How does an antibody grip a surface where exposed aromatic rings sit right beside acids, amides and an arginine? Covering the rings means taking water away from their polar neighbours, which then need new partners. That is the problem posed by this site on the U6 snRNA-associated Sm-like protein LSm6.

Here is the target: MSLRKQTPSDFLKQIIGRPVVVKLNSGVDYRGVLACLDGYMNIALEQTEEYVNGQLKNKYGDAFIRGNNVLYISTQKRRL

And here is our starting antibody Fv: VH: QITLKESGPTLVKPTQTLTLTCTFSGFSLSTDFSTVSWIRQPPGKALEWLASIFGSDKKYYNPSLKSRLTVTKDTSKNQVVLTMTNMDPVDTATYYCARIGNGSDAYWGQGTLVTVSS VL: DIQMTQSPSSLSTSVGDRVTITCRASQDVNNYLAWYQQKPGKAPKLLIYDASSLQSGVASRFSGSGSGTDFTFTISSLQPEDVATYFCQQLLIYPWTFGQGTKLEIK

This is the structural model for those sequences.
Amino acid sequence: MSLRKQTPSDFLKQIIGRPVVVKLNSGVDYRGVLACLDGYMNIALEQTEEYVNGQLKNKYGDAFIRGNNVLYISTQKRRL
Amino acid sequence: QITLKESGPTLVKPTQTLTLTCTFSGFSLSTDFSTVSWIRQPPGKALEWLASIFGSDKKYYNPSLKSRLTVTKDTSKNQVVLTMTNMDPVDTATYYCARIGNGSDAYWGQGTLVTVSS
Amino acid sequence: DIQMTQSPSSLSTSVGDRVTITCRASQDVNNYLAWYQQKPGKAPKLLIYDASSLQSGVASRFSGSGSGTDFTFTISSLQPEDVATYFCQQLLIYPWTFGQGTKLEIK
């Protein structure tokens, strides 16, 4: 356990391997497992699904999402 | 200024293994900060993406070639190495390394022609 | 894999003419589409990124439009130096794939 809160970079590294939602500036959501990201917010996602207005539109395998189009990344909540 | 340059043999015999090195400057793969990709172009034909490697060491390969490809990095030397096994005359192409990423980010090496013949 | 189909495969037209090249993706690639110019013996040169954004230092006669599966590249007034092969690339789904190219010539 860290004695101090981590930097934003440390936080992003902690969510690698977890299910995430990547929201694009266009309003499209990509959901998948975060495989990696670089310092320019270029993102590799695996098991990727595209959602538009809450509806599944496409399923992809591995995707490369360019950082300039990313509004935010969030983790997905687990449902019990 | 971001630059990339491919180096390695220009002539390879069928069945041999090709090893190409991409040496770059103006950025680093020491962490999750960039990706480098290998792309080839047979003479007069379309470009074909081969592989990408991230600073995290995560790798993606073209599925049609993945059994023959290995990409590795040496972050201390700013190098990425592509190994392609069991070369065949149809693999004759110009091989590029490139950084393709965020927005307008598209930096290509000049390319190196690799000829596969006996 | 996402196939990128360009049309036409070659085009011969006059200086000053409007040139239109299309690219169709076999699956939705959003706006993750780039257009390149390539001259013989040279590496590809990026002209358009994100389907419609003009790269810095590229002449304003070049433009791109479209999203999803259907994309268009336009040269508003063809110049002699525009003789080249043009191709699209989708950058959303691995493996990244390229169009087969359009060879542009002047009559």

Numbering runs sequentially along each chain, rather than by an antibody scheme. Every structure and outcome here is computed, and none has been tested at the bench.

At the start, the heavy chain covers the target around Cys36, Tyr40 and Glu46, while the light chain's CDR-L3 pairs its backbone with target Asp62 and Phe64. Each variant is built on, and compared with, the best so far, which I call the working design.

We begin with light-chain D50H, in CDR-L2, and our model estimates that it greatly diminishes binding. Asp50 forms a salt bridge with target Arg66 and a hydrogen bond to target Asn68. With histidine, the antibody cannot be placed reliably, so we have no new contacts to read. The lost charge or the bulkier ring could be responsible. We keep aspartate.

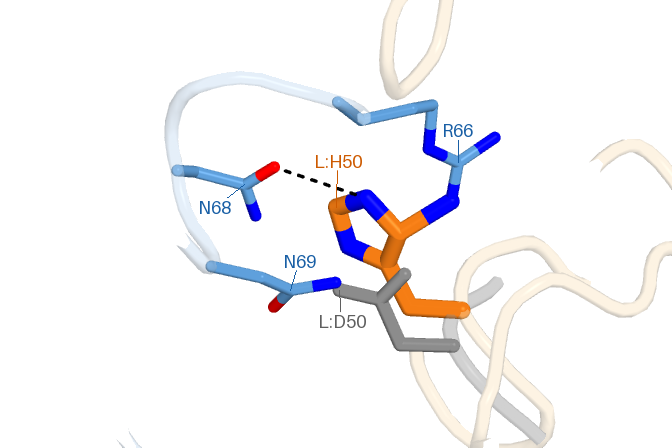
Light-chain D50H, with the old side chain in gray, the new one in orange, and target Arg66, Asn68 and Asn69 in blue. Throughout, dashed lines are the polar contacts of just the one model drawn; the description keeps to bonds found in a majority of the models.

Light-chain I93A against LSm6: predicted to be favorable. In CDR-L3, isoleucine rests on target Tyr60 and Ala63, while alanine reaches only Tyr60. Light-chain Gln27 now settles against that same tyrosine and hydrogen-bonds to the backbone of target Lys59, though heavy-chain Arg99 loses its bond to target Tyr40. Perhaps the smaller side chain lets CDR-L1 come closer. This becomes the working design.

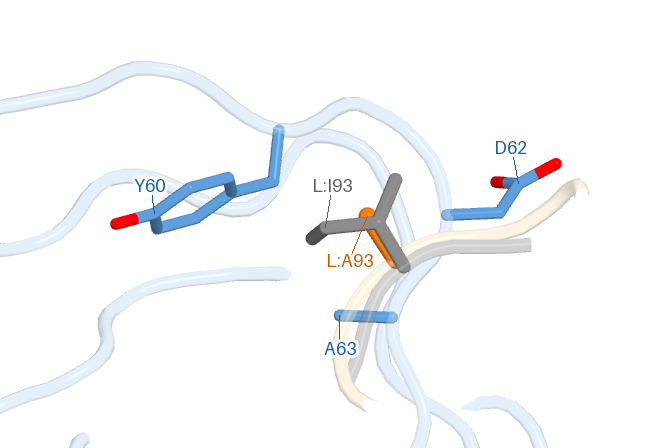
Light-chain I93A beside target Tyr60, Asp62 and Ala63.

Light-chain Y32F, in CDR-L1, is expected to leave the antibody a stronger binder. Tyrosine lies against target Ile65 and Arg66; phenylalanine keeps Ile65 and meets Leu24 and Asn69. Heavy-chain Asn102 slips away from target Asn42. My inference is that a ring without a hydroxyl sits more comfortably beside the target's leucine. We carry the edit forward.

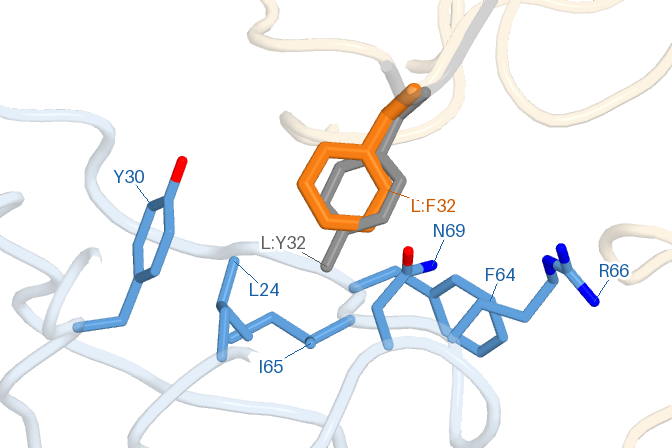
Light-chain Y32F among target Leu24, Tyr30, Phe64, Ile65, Arg66 and Asn69.

Our model estimates that light-chain D50L diminishes binding. Here aspartate pairs with target Arg66 and hydrogen-bonds to Asn68 and Asn69, whereas leucine merely leans on Asn69. Heavy-chain Arg99 regains target Tyr40, but that apparently cannot pay for putting a hydrocarbon among polar groups. Aspartate stays.

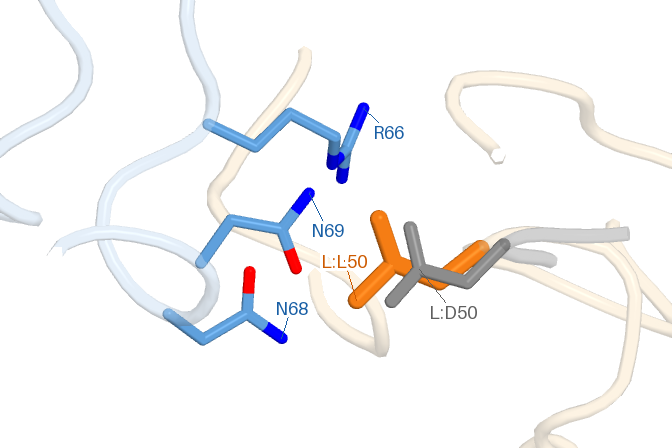
Light-chain D50L facing target Arg66, Asn68 and Asn69.

For heavy-chain Y60P, in CDR-H2, the prediction is unfavorable. The tyrosine lies across target Ala44, Glu46 and Asp62 and hydrogen-bonds to Glu46. Proline makes no lasting contact, and heavy-chain Phe54 loses target Ala44, although heavy-chain Lys58 picks up target Ala35. The cost may come from the missing aromatic ring or from proline's constraint on the backbone. We set it aside.

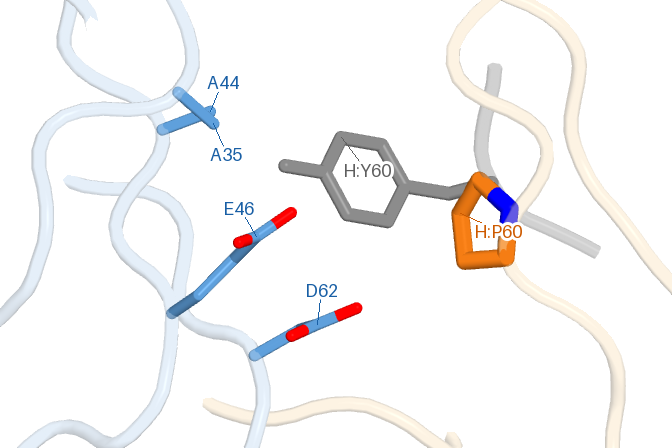
Heavy-chain Y60P near target Ala35, Ala44, Glu46 and Asp62.

Heavy-chain S34G, in CDR-H1, leaves us with a stronger predicted binder. Serine only grazes target Asp38, and glycine only grazes Asp38 and Tyr40, so the contacts do not explain the gain. Glycine's backbone freedom might let the loop relax, but that is a guess. The edit joins the working design.

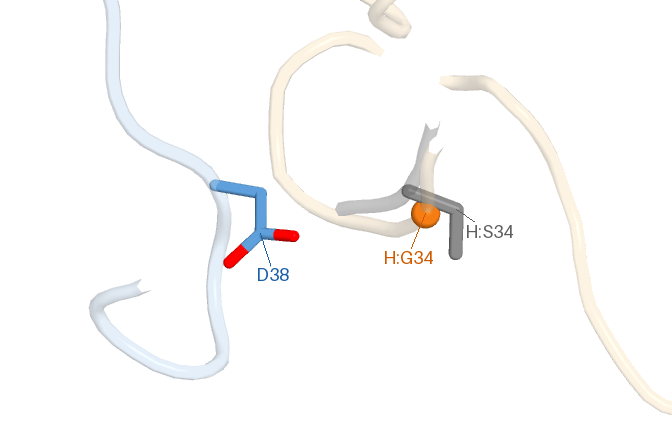
Heavy-chain S34G next to target Asp38.

By our model's estimate, light-chain D28V makes little difference to binding. Asp28, in CDR-L1, sits near the like charge of target Glu50. Valine removes that pairing, touches target Asn58 and keeps the backbone hydrogen bond to target Tyr60. Light-chain Asn30 and Phe32 also engage target Tyr30. It looks tidier, yet brings no clear benefit, and we keep aspartate.

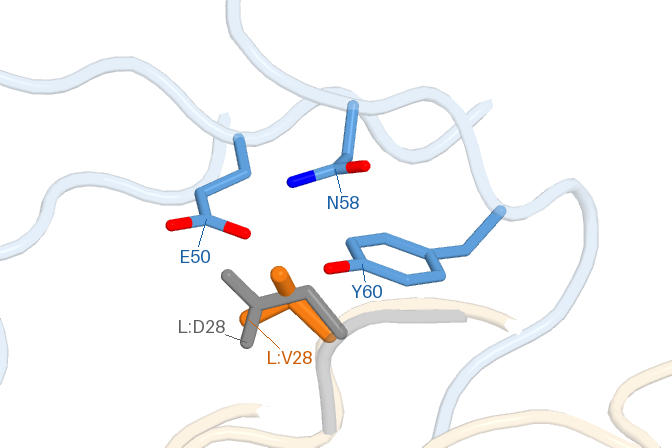
Light-chain D28V with target Glu50, Asn58 and Tyr60.

Light-chain D50N against this target: computed to be unfavorable. In the current working design, Asp50 hydrogen-bonds to target Asn68 and Asn69, without a direct salt bridge. Asparagine bonds to target Arg66 instead, while light-chain Gln27 reaches target Asn58 and light-chain Phe32 touches the arginine. Since the shape hardly changes, the carboxylate's charge and ability to accept hydrogen bonds probably matter. The edit is dropped.

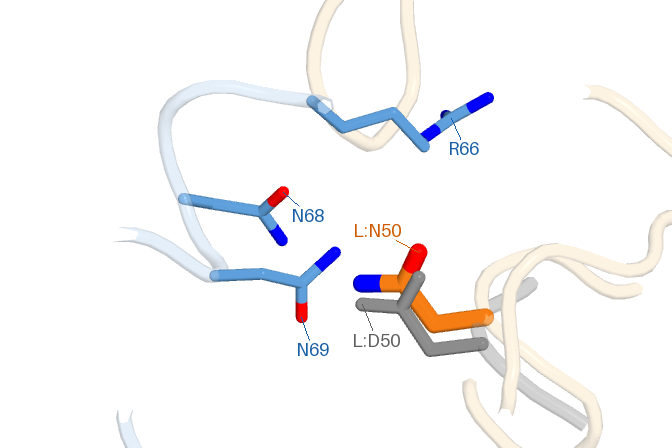
Light-chain D50N alongside target Arg66, Asn68 and Asn69.

Light-chain W96F, in CDR-L3, is predicted to make the antibody a stronger binder. Either ring presses on target Phe64. The visible difference lies at light-chain Phe32, which exchanges target Ile65 for Tyr30. A smaller ring may let the light chain seat differently, though the contacts offer only a hint. We adopt phenylalanine.

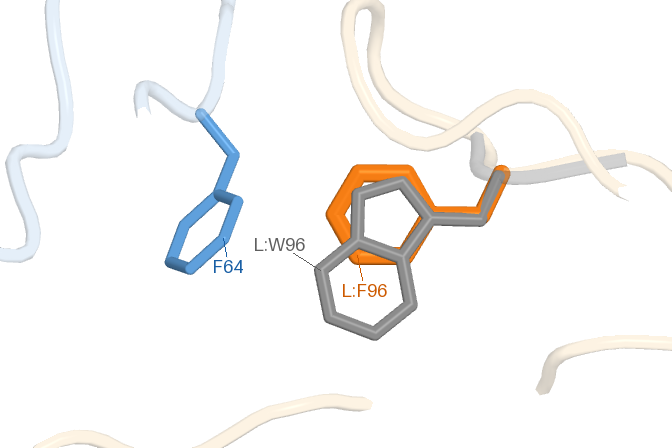
Light-chain W96F against target Phe64.

Our model estimates that heavy-chain Y60H leaves binding about the same. Histidine stays against target Asp62 but gives up Ala44 and the hydrogen bond to Glu46. Target Asn42 gains contact with heavy-chain Phe54 and loses its bond to heavy-chain Gly101. Set beside proline, this suggests that an aromatic ring on an ordinary backbone suffices, and the hydroxyl is dispensable. The working design retains tyrosine.

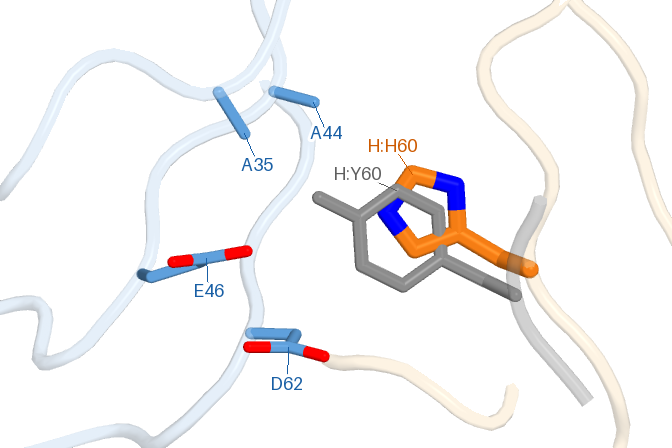
Heavy-chain Y60H near target Ala35, Ala44, Glu46 and Asp62.

Heavy-chain N102S, in CDR-H3: no appreciable effect predicted. Asparagine and serine both rest against target Tyr40, and the variant adds a backbone hydrogen bond from heavy-chain Asp105 to target Arg66. Either small polar residue seems adequate, so we stay with asparagine.

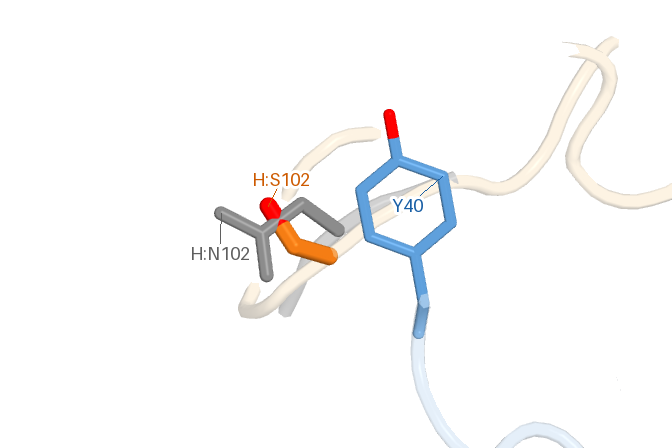
Heavy-chain N102S beside target Tyr40.

Light-chain N30W, in CDR-L1, is expected to leave the antibody a weaker binder. Asparagine hydrogen-bonds to target Glu50; tryptophan abandons that bond and lies against target Leu24 and Ser26. Presumably the added surface does not make up for depriving an acid of its partner, or the ring is awkward to accommodate. Asparagine remains.

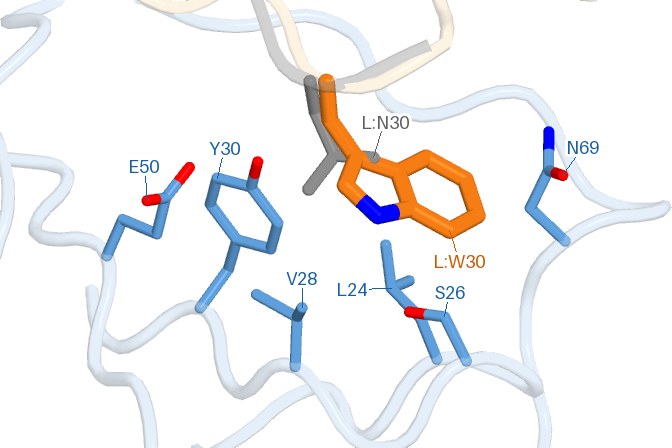
Light-chain N30W among target Leu24, Ser26, Val28, Tyr30, Glu50 and Asn69.

Light-chain F32Y puts the hydroxyl back, and our model estimates that it diminishes binding. Phenylalanine touches target Leu24, Tyr30 and Asn69, but tyrosine keeps only Asn69, which loses its hydrogen bond to light-chain Asp50. Heavy-chain Arg99 and Ile100 gain packing on target Tyr40 and Phe64, respectively. Both directions of this swap now agree, suggesting that the hydroxyl disturbs how the ring sits. We keep phenylalanine.

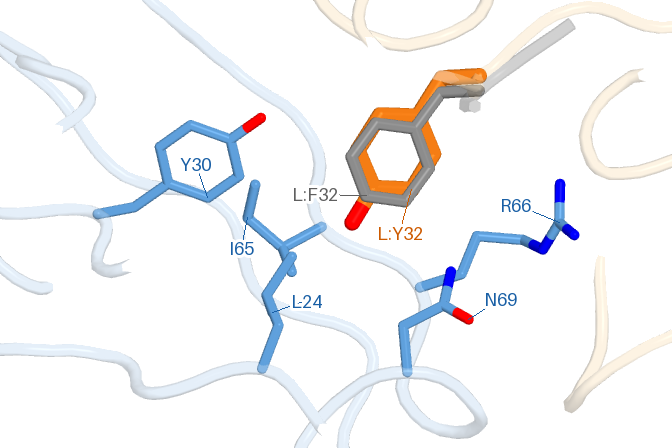
Light-chain F32Y with target Leu24, Tyr30, Ile65, Arg66 and Asn69.

Light-chain Y94D against LSm6: predicted to be strongly unfavorable. This CDR-L3 tyrosine spans target Asp62, Ala63 and Phe64. Aspartate preserves the backbone pairing with Asp62, but loses Ala63 and Phe64 and sets one negative charge beside another. Both changes probably hurt, and we cannot separate them. New heavy-chain contacts, including a hydrogen bond from Thr35 to target Asp38, do not compensate. Tyrosine stays.

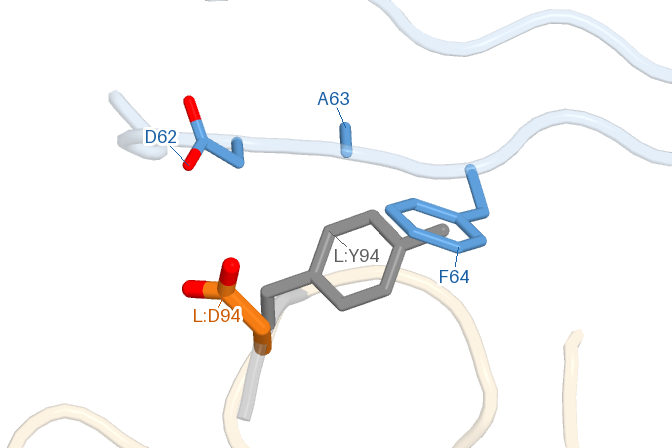
Light-chain Y94D along target Asp62, Ala63 and Phe64.

Light-chain D28K leaves an about equally good binder, as modelled. Lysine turns the like-charge encounter with target Glu50 into a salt bridge, touches target Asn58 and keeps the backbone bond to target Tyr60. Heavy-chain Ile100 also meets target Phe64. Acid, hydrocarbon and base all fare alike here, perhaps because their shared backbone bond is what counts. The working design is unchanged.

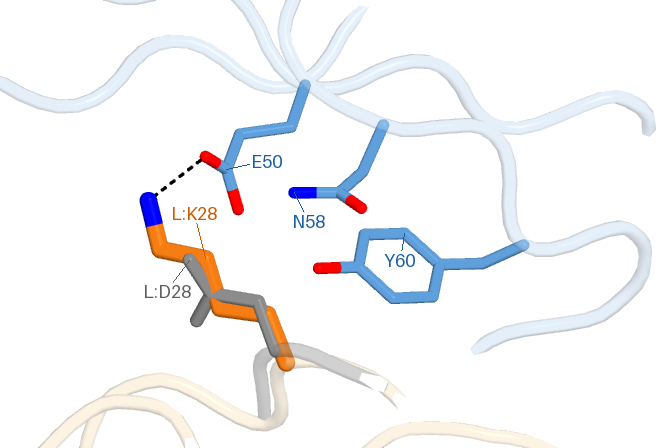
Light-chain D28K near target Glu50, Asn58 and Tyr60.

Our model estimates that heavy-chain G103A, in CDR-H3, scarcely changes binding. Both residues hydrogen-bond through their backbone to target Arg66, and alanine adds contact with target Asn68. There seems to be room for a methyl group but little reward for it, so we keep glycine.

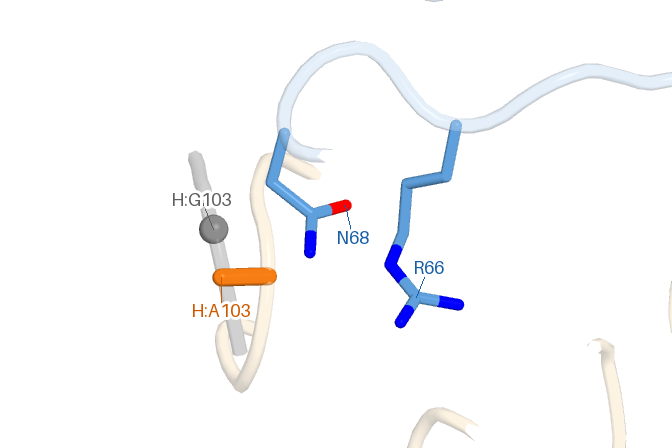
Heavy-chain G103A beside target Arg66 and Asn68.

Light-chain N31I, in CDR-L1: essentially no effect on predicted binding. Asparagine and isoleucine each just brush target Asn69, probably too lightly for their different chemistry to matter. We leave asparagine in place.

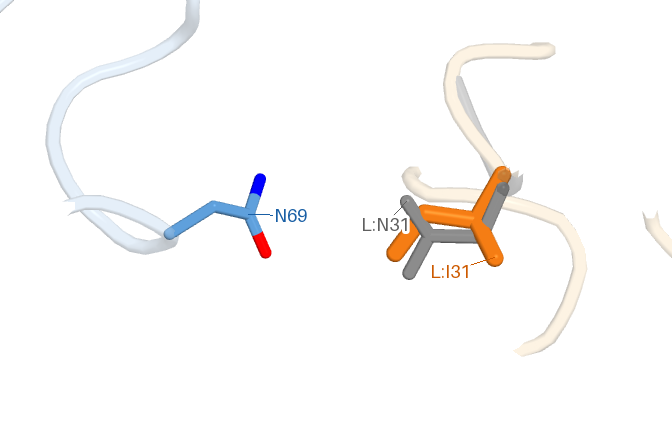
Light-chain N31I next to target Asn69.

The best design overall therefore carries light-chain I93A, Y32F and W96F together with heavy-chain S34G. It is predicted to bind far better than the start, and its interface is modelled with confidence.

Here is its sequence: VH: QITLKESGPTLVKPTQTLTLTCTFSGFSLSTDFGTVSWIRQPPGKALEWLASIFGSDKKYYNPSLKSRLTVTKDTSKNQVVLTMTNMDPVDTATYYCARIGNGSDAYWGQGTLVTVSS VL: DIQMTQSPSSLSTSVGDRVTITCRASQDVNNFLAWYQQKPGKAPKLLIYDASSLQSGVASRFSGSGSGTDFTFTISSLQPEDVATYFCQQLLAYPFTFGQGTKLEIK

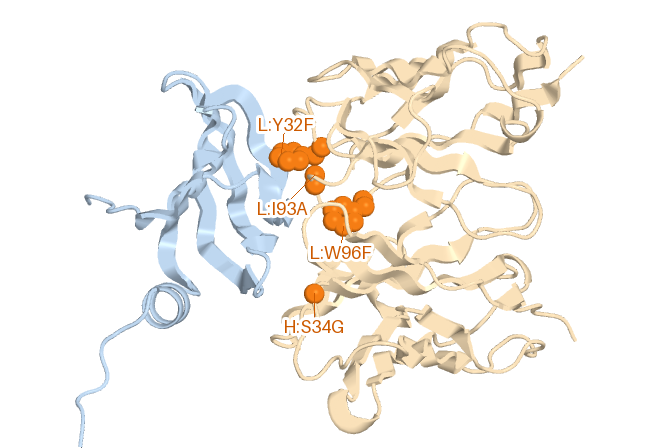
The whole final complex, with LSm6 in pale blue, the antibody in pale orange, and side chains that differ from the start as orange spheres.

So what does this target want? The predictions favor a CDR-L3 that pairs its backbone with the target strand from Asp62 to Phe64, with light-chain Tyr94 lying across it. Nearby, they prefer less bulk: alanine over isoleucine at light-chain 93, and phenylalanine over tryptophan at 96. They favor a plain phenyl ring at light-chain 32 for target Leu24 and Tyr30, a carboxylate at light-chain 50 for the patch formed by target Arg66, Asn68 and Asn69, and a small hydrogen-bonding residue at light-chain 30 for target Glu50.

On the heavy chain, they favor tyrosine or histidine at 60 and, for unclear reasons, glycine at 34. Heavy-chain Phe54 covers target Cys36, Ala44 and Phe64, and heavy-chain Lys58 pairs with target Glu46, although no variant tests either. Light-chain 28 and 31 and heavy-chain 102 and 103 tolerate the edits tried.

The predictions argue against replacing the acid at light-chain 50, adding a hydroxyl at light-chain 32 or tryptophan at light-chain 30, putting proline at heavy-chain 60, and trading the ring at light-chain 94 for a negative charge beside target Asp62.